An exposed phenylalanine is the landmark of this site. It sits on a β-strand of the target, ringed by other greasy side chains, with acidic residues to one side and arginines to the other. The target is thiopurine S-methyltransferase from *Halochromatium salexigens*, or possibly one domain of it, and the binder is a nanobody. The structures are predicted, and each effect is an interface score from a structure prediction model, with no experiment behind it.

Target sequence: MGLYRAGKRESLPRDVRHLAKLLPDGVRSLLITLEYDQSRMKGPPFSVAEREVRTLFEPSFQVETLSVFDALAESPRFRARGLEALSERIYRLQRCARTP

Starting nanobody: DVQLQASGGGSVQAGGSLRLSCVASQNLSDEYVLGWYRQVPGSQRERVALIFEDAGFYAGSVEGRFTISRDNAKNSIYLQMNNLKPEDSAVYYCRAIKKKAYWGQGTQVTVSS

Predicted structure:
């Protein structure tokens, strides 16, 4: 089981489909994302909102939010770039059983 | 509030092993996401390993070499680090996450060639 992080924003739907194909039913993973105003900073790392996570993953995974953490105070480089909010999110993903 | 105290760091030759420990001031239930992070001066803190319930989750750079574990009876989190490399040198911080996130004060790991 691994820690996953989005690579490029434009490839994210493909990466999720690939992961769903490769992972066995019931396998658990953790997904870690950042959420911030993407108009303020382009990334990487990219902003991925919880709604986007659920849209992308819920067709093939059960998604449980484990943590939402204000990461701005611990991120001086992001503060120096003018971000006023930065959250880190941790999700548990569990691969849904495939219908026979 | 949860207070976390990390220990077990030190200096070791490449290929060696170390075991980090982190003791919490209160009981850590299975609802916590527990973890180890590391930081090299001038860089952001990076995630090394997380544990939730009984399952460990690892960064690709340490998978197969590091093992995270917990002992609820001792309010403790551990990181077993094997086959250490110079690039593993960093300050290691334990973390406990539920509704709030708590950090330990760190323990230095130095791996020489």
């Amino acid at each position: 089981m691994g820690l996953y992080r989005a690579g490029k924003r434009e490839s994210l739907p493909r990466d999720v489909r690939h992961l769903a194909k490769l992972l066995p039913d019931g396998v658990r993973s953790l997904l870690i994302t950042l959420e911030y105003d993407q108009s303020r900073m382009k990334g990487p790392p990219f902003s991925v909102a919880e709604r986007e996570v659920r849209t992308l993953f819920e067709p093939s995974f059960q998604v449980e939010t484990l943590s939402v953490f204000d990461a701005l105070a611990e991120s001086p480089r992001f503060r120096a770039r003018g971000l006023e909010a930065l959250s880190e999110r941790i999700y548990r993903l569990q691969r849904c059983a495939r219908t026979p | 509030d949860v207070q976390l105290q990390a220990s077990g760091g030190g200096s070791v030759q490449a290929g060696g092993s170390l075991r980090l420990s982190c003791v919490a001031s209160q009981n850590l239930s299975d609802e916590y996401v527990l973890g180890w992070y590391r930081q090299v001066p001038g860089s952001q803190r990076e995630r090394v390993a997380l544990i939730f319930e009984d399952a460990g989750f690892y960064a690709g750079s340490v998978e197969g070499r590091f093992t995270i574990s917990r002992d609820n009876a001792k309010n403790s989190i551990y990181l077993q680090m094997n086959n250490l490399k110079p690039e593993d040198s960093a300050v290691y911080y334990c973390r406990a996450i539920k509704k709030k996130a708590y950090w330990g004060q760190g323990t230095q790991v130095t791996v020489s060639s």

Numbering simply counts along each chain, so it won't match the usual antibody schemes. The landmark is target F69. Near it lie L66 and I90, the acids E74 and E88, and, further along the strands, L3, L30, R28 and R92. In the starting model, binder R95 and A101 from CDR3 pack against F69, and R95 also pairs with E88, as does framework R47. From CDR2, F57 covers M1, L3, S29 and L30, F52 rests on L66 and R92, and E53 forms salt bridges with R28 and R92. V33 in CDR1 meets L66.

Each variant below is made from the best design so far, called the reference.

The first variant is R95P + K98S, both in CDR3. Predicted binding is reduced, and the reference stays. R95 had packed on F69 and paired with E88, while K98 only brushed L66 and S67. The variant's pose is too uncertain to read new contacts from. Proline cannot supply arginine's charge, which may contribute, but the two edits can't be separated.

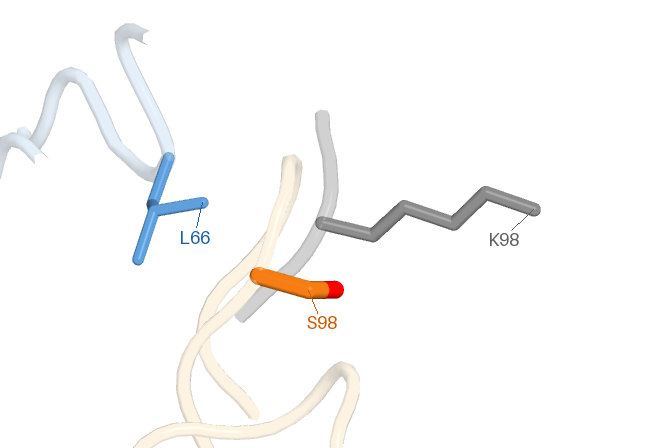
K98S beside target L66, with the old side chain in gray, the new one in orange and the target in blue. Here and below, any dashes link polar atoms that lie close in one sampled model; only those that persist from model to model count as bonds in the text.

Next comes F57I in CDR2. The modelled interaction gets weaker, so the edit is dropped. F57 had spread over M1, L3, S29 and L30; I57 holds only L3 and adds I32. Y37 gains a hydrogen bond to E88, and L50 and W103 pick up packing on I32 and F69, yet this doesn't make up the difference. Isoleucine is smaller and has no ring, so it probably covers this patch less well.

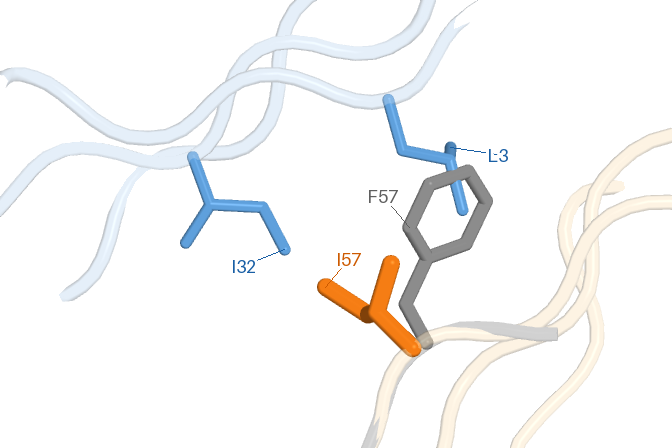
F57I with target L3 and I32, the old binder laid onto the new pose.

E53W, also in CDR2, replaces an acid with a large aromatic. Predicted binding is greatly reduced, and the reference is kept. E53 had paired with both R28 and R92, and tryptophan has no negative charge to offer them. That loss is a likely reason, though the variant's own pose is too unsure to show what W53 does instead.

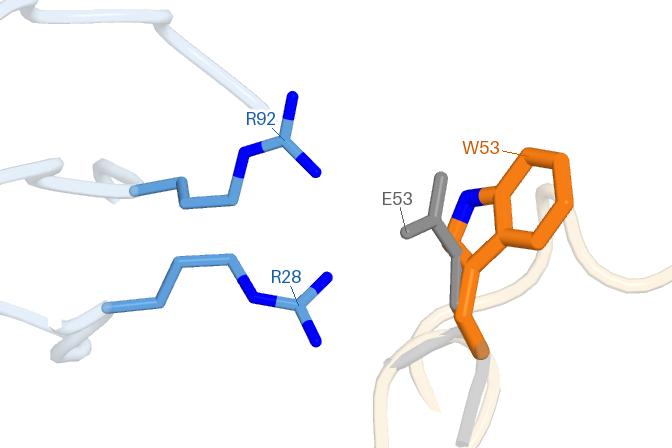
E53W near target R28 and R92, the variant laid onto the earlier design's pose.

The same position changes again in E53R + I97G, this time along with a CDR3 residue. The modelled interaction is weaker, and neither edit is carried forward. R53 finds no lasting contact where E53 had bridged R28 and R92, and G97 loses the light touches I97 made on S67 and I90. Placing a positive charge near two arginines is probably unfavorable, but glycine's missing side chain could matter too.

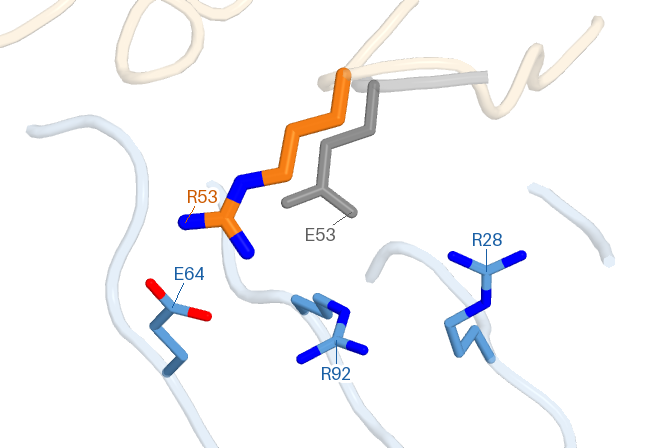
E53R with target R28, E64 and R92.

R95K keeps the positive charge at this CDR3 position on a slimmer side chain. Predicted binding is essentially unchanged, and the reference stays as it was. Arginine's packing on F69 and salt bridge with E88 give way to loose touches on F69, E74 and E88. R47 also pairs with E88, which may make the exact side chain at 95 less critical.

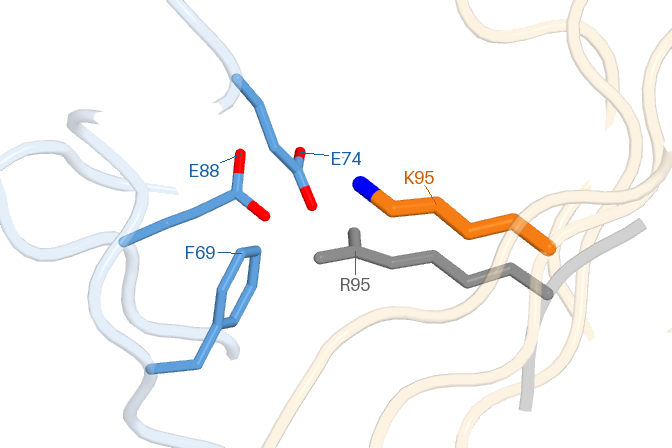
R95K with target F69, E74 and E88.

A101W puts the largest natural side chain where a small one had rested on F69. The modelled interaction gets weaker, and alanine remains. No trustworthy new contacts can be read from the variant's model. Tryptophan's bulk may simply be too much for the space beside F69.

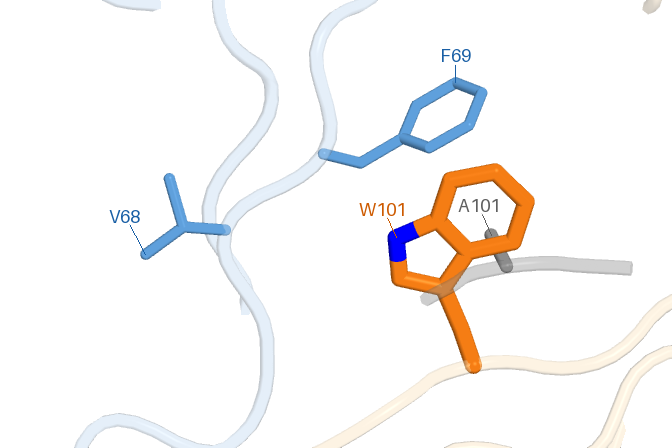
A101W with target V68 and F69.

R95L removes the charge at 95 altogether. Again there is no real change in predicted binding, and the reference is retained. L95 touches F69 only lightly and cannot pair with E88. The pose shifts: E31 now bridges R28, F52 reaches S29 and I97 packs on L66, while A55 lets go of M1. These gains may offset the lost salt bridge.

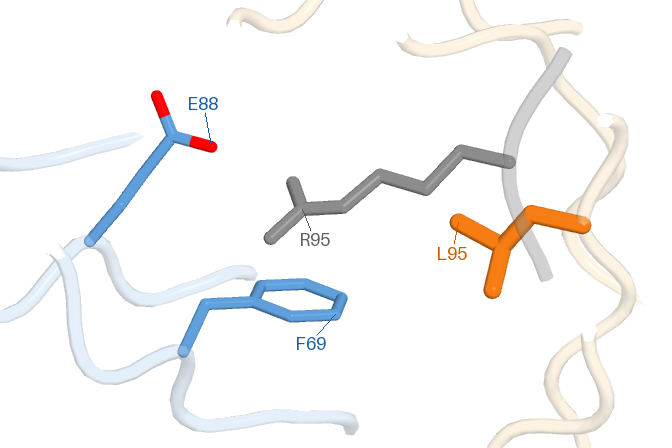
R95L with target F69 and E88.

F52Y + F57Y adds a hydroxyl to each of two CDR2 phenylalanines. Predicted binding is greatly improved, and this variant becomes the new reference. Y52 keeps its packing on L66 and R92. Y57 still covers M1, L3, S29 and L30, and now also packs on R28. Tyrosine keeps the aromatic ring while adding a polar group, which may suit a patch that mixes greasy and charged residues. The two edits arrive together, so neither can claim the gain alone.

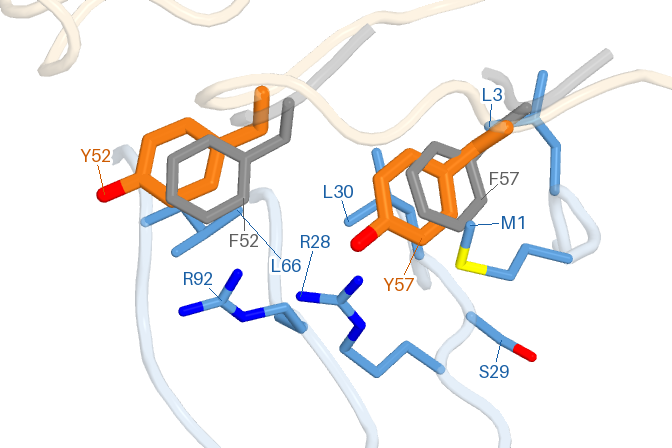
F52Y and F57Y with target M1, L3, R28, S29, L30, L66 and R92.

In CDR1, V33W swaps a compact side chain for a very large one. The modelled interaction becomes much weaker, and V33 stays. In the new reference V33 packs on L66 and I90. W33 keeps both and adds L30 and S67, but its neighbors pay: Y52 and E53 lose their contacts with R92, and A55 loses M1. The likely trouble is size, with tryptophan crowding CDR2 out of place.

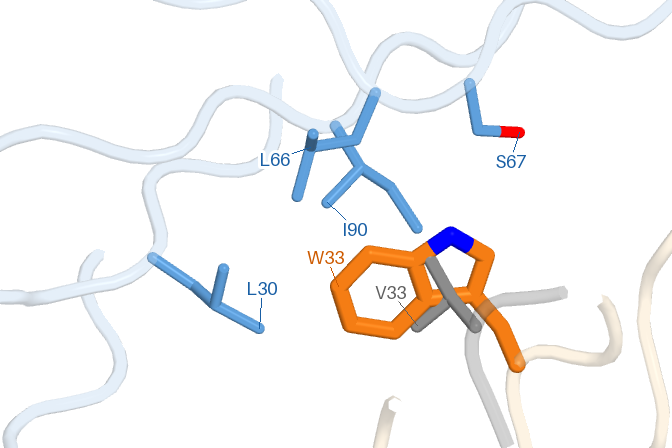
V33W with target L30, L66, S67 and I90.

E53Y tests a smaller aromatic at 53 than tryptophan. Predicted binding is reduced, so glutamate remains. E53 had been bridging R92; Y53 merely grazes R28. The pose shifts as well, with V33 trading L66 and I90 for L30 and L50 leaving L3, though Y37 gains a hydrogen bond to E88 and R45 packs on F69. As with E53W, the missing negative charge is a plausible cause.

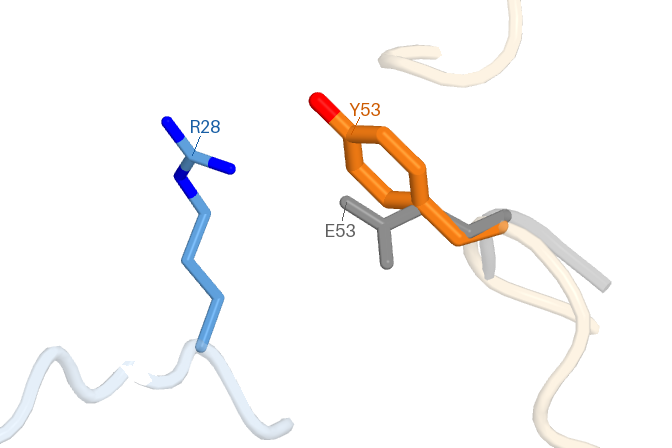
E53Y near target R28, the old binder laid onto the new pose.

G56A, next to Y57, adds a single methyl group. The modelled interaction gets weaker, and the glycine is kept. Both residues only skim M1, and D54 even gains a salt bridge with R28. The contacts don't explain this result.

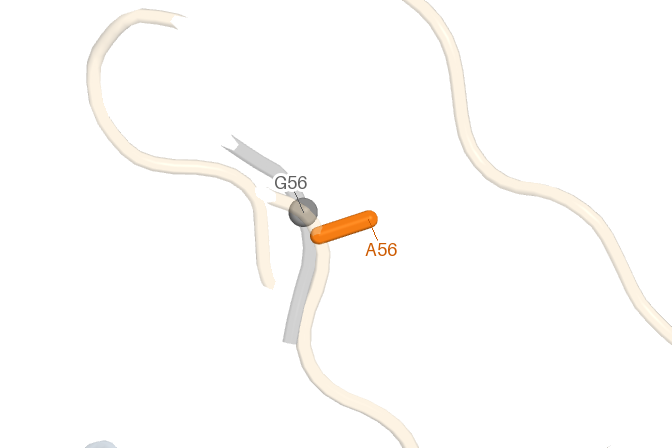
G56A, with no target residue close enough to be drawn.

Y57R + K99V changes one residue in CDR2 and one in CDR3. Predicted binding falls sharply, and both edits are discarded. Y57 had packed on M1, L3, R28, S29 and L30, while K99 made only light contact with V68, F69 and D70. The new pose is too uncertain to interpret. Arginine would bring a positive charge close to R28, a probable penalty, but the part played by K99V is unknown.

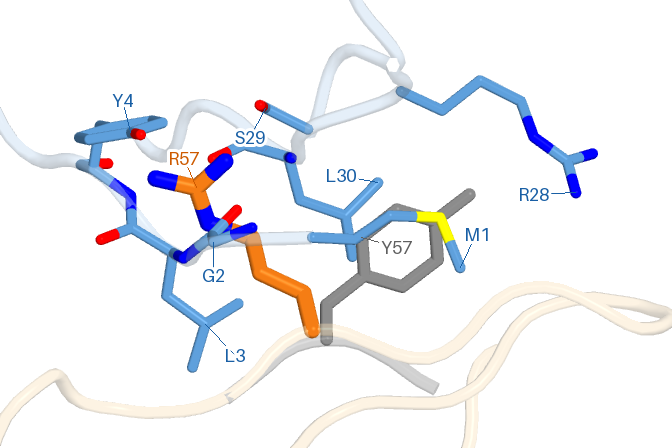
Y57R with target M1, G2, L3, Y4, R28, S29 and L30, the variant laid onto the earlier design's pose.

I97H returns to the middle of CDR3. The modelled interaction is weaker, and isoleucine stays. I97 packs on F69 and I90. H97 keeps F69 and gains a hydrogen bond to S67, but gives up I90, while V33 also leaves I90 and the backbone of K98 loses its hydrogen bond to S67. A more polar side chain is probably a poorer match for this greasy spot.

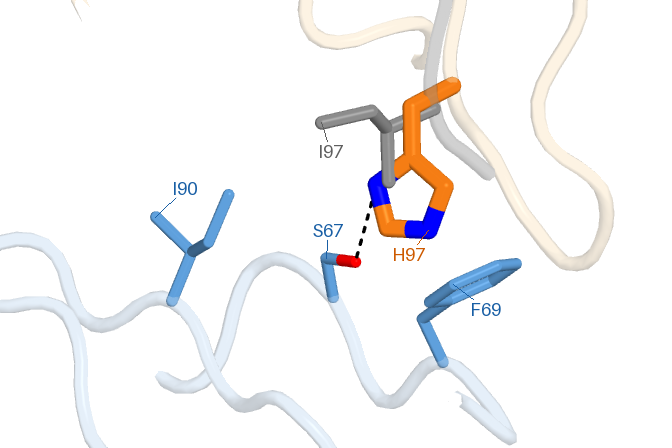
I97H with target S67, F69 and I90.

E31N, in CDR1, replaces an acid with a neutral polar residue. Predicted binding is improved, and N31 joins the reference. Neither side chain holds a steady contact with the target, so the interface offers no explanation for the gain.

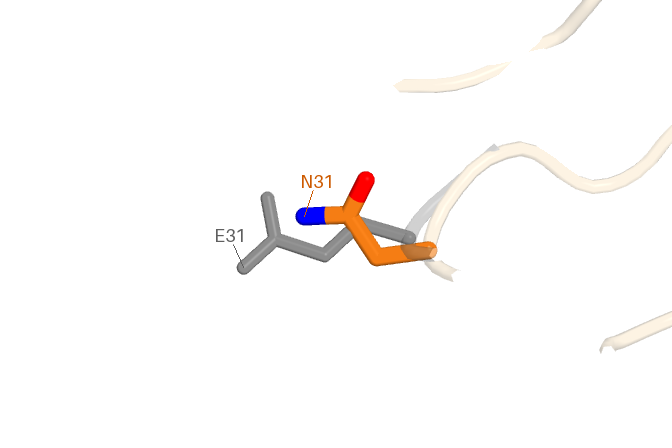
E31N, with no target residue close enough to be drawn.

I97M exchanges one greasy side chain for a longer, unbranched one. The modelled interaction gets stronger, and the variant becomes the reference. M97 packs on F69 and I90 just as I97 did, while neighboring K98 gains a backbone-to-backbone hydrogen bond with V68. Methionine's flexible shape may let the loop settle more easily against the strand.

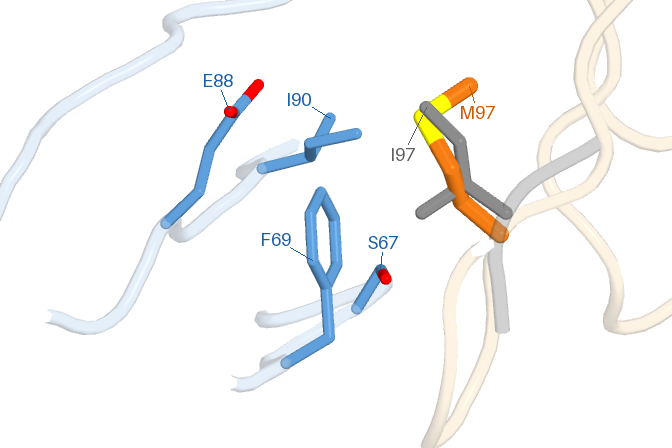
I97M with target S67, F69, E88 and I90.

M97K keeps a long side chain at 97 but ends it in a positive charge. Predicted binding drops by a wide margin, and M97 is retained. The contacts with F69 and I90 disappear, K97 lies against L66 instead, and the nanobody takes up a different pose. A charge is likely costly among these greasy residues.

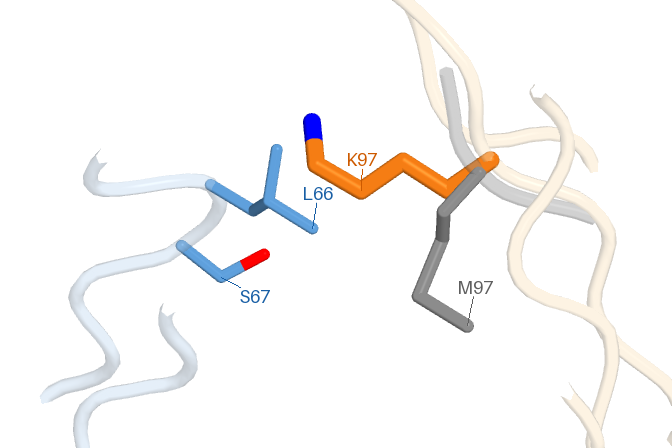
M97K with target L66 and S67, the old binder laid onto the new pose.

M97W tries a bulky aromatic in the same place. The modelled interaction is much weaker, and the reference holds. W97 stays on F69 and gains a hydrogen bond to S67, but loses I90. Around it, V33 leaves L66 and K98 loses its backbone link to V68, although the backbone of Y58 gains one with L3. Tryptophan is probably too large to fit without disturbing its neighbors.

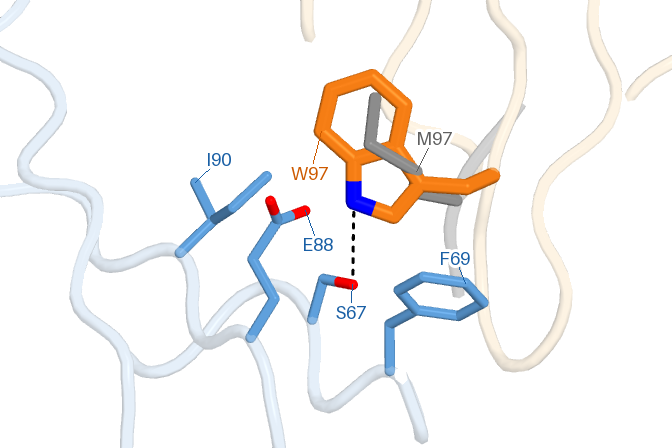
M97W with target S67, F69, E88 and I90.

A101F revisits the position beside F69 with a ring smaller than tryptophan's. Predicted binding is about the same, and alanine is kept. F101 still packs on F69 and also reaches E74. The extra contact brings no clear benefit, perhaps because F69 is already well covered.

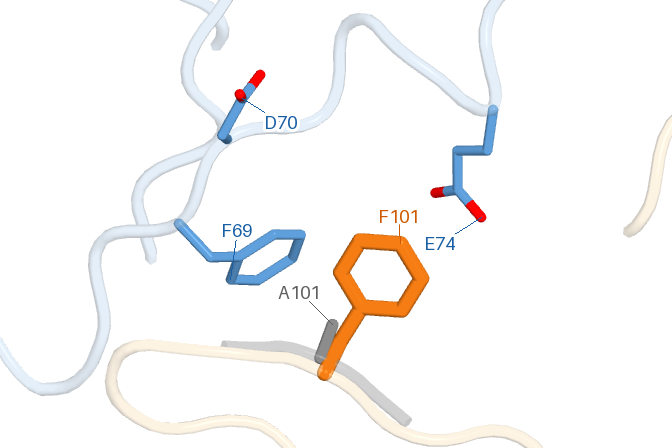
A101F with target F69, D70 and E74.

The best design overall is therefore the reference carrying F52Y, F57Y, E31N and I97M, predicted to bind far better than the start.

Final nanobody: DVQLQASGGGSVQAGGSLRLSCVASQNLSDNYVLGWYRQVPGSQRERVALIYEDAGYYAGSVEGRFTISRDNAKNSIYLQMNNLKPEDSAVYYCRAMKKKAYWGQGTQVTVSS

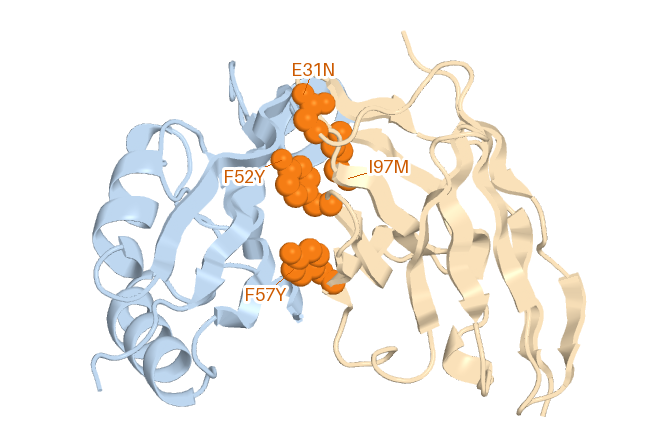
The whole final complex, with the target in pale blue, the binder in pale orange and the side chains that differ from the start as orange spheres.

What does this target want from a binder? The predictions favor an aromatic at 57 to cover M1, L3, S29 and L30. Tyrosine at both 52 and 57 is the best combination seen, though their separate shares are unknown. Isoleucine at 57 is weaker, and arginine does badly in a variant that also changes 99.

Position 53 calls for a negative charge facing R28 and R92: both aromatics tried there are worse, and so is arginine, though that came with I97G. At 97, facing F69 and I90, a flexible, greasy, medium-sized side chain is favored. Methionine beats isoleucine, while histidine, lysine and tryptophan all lose ground.

Position 33 favors a compact greasy residue against L66 and I90. Beside F69, position 101 accepts alanine or phenylalanine but not tryptophan. Position 95 is forgiving: arginine, lysine and leucine score alike, and proline was tried only together with K98S. R47, pairing with E88, and L50, packing on L3 and L30, also support the modelled interface, but neither was varied.

Two preferences, glycine at 56 and asparagine over glutamate at 31, have no explanation in the contacts and deserve more caution. The main things to avoid are tryptophan in the tight spots at 33, 97 and 101, a positive charge in the greasy spot at 97, and the loss of the acid at 53.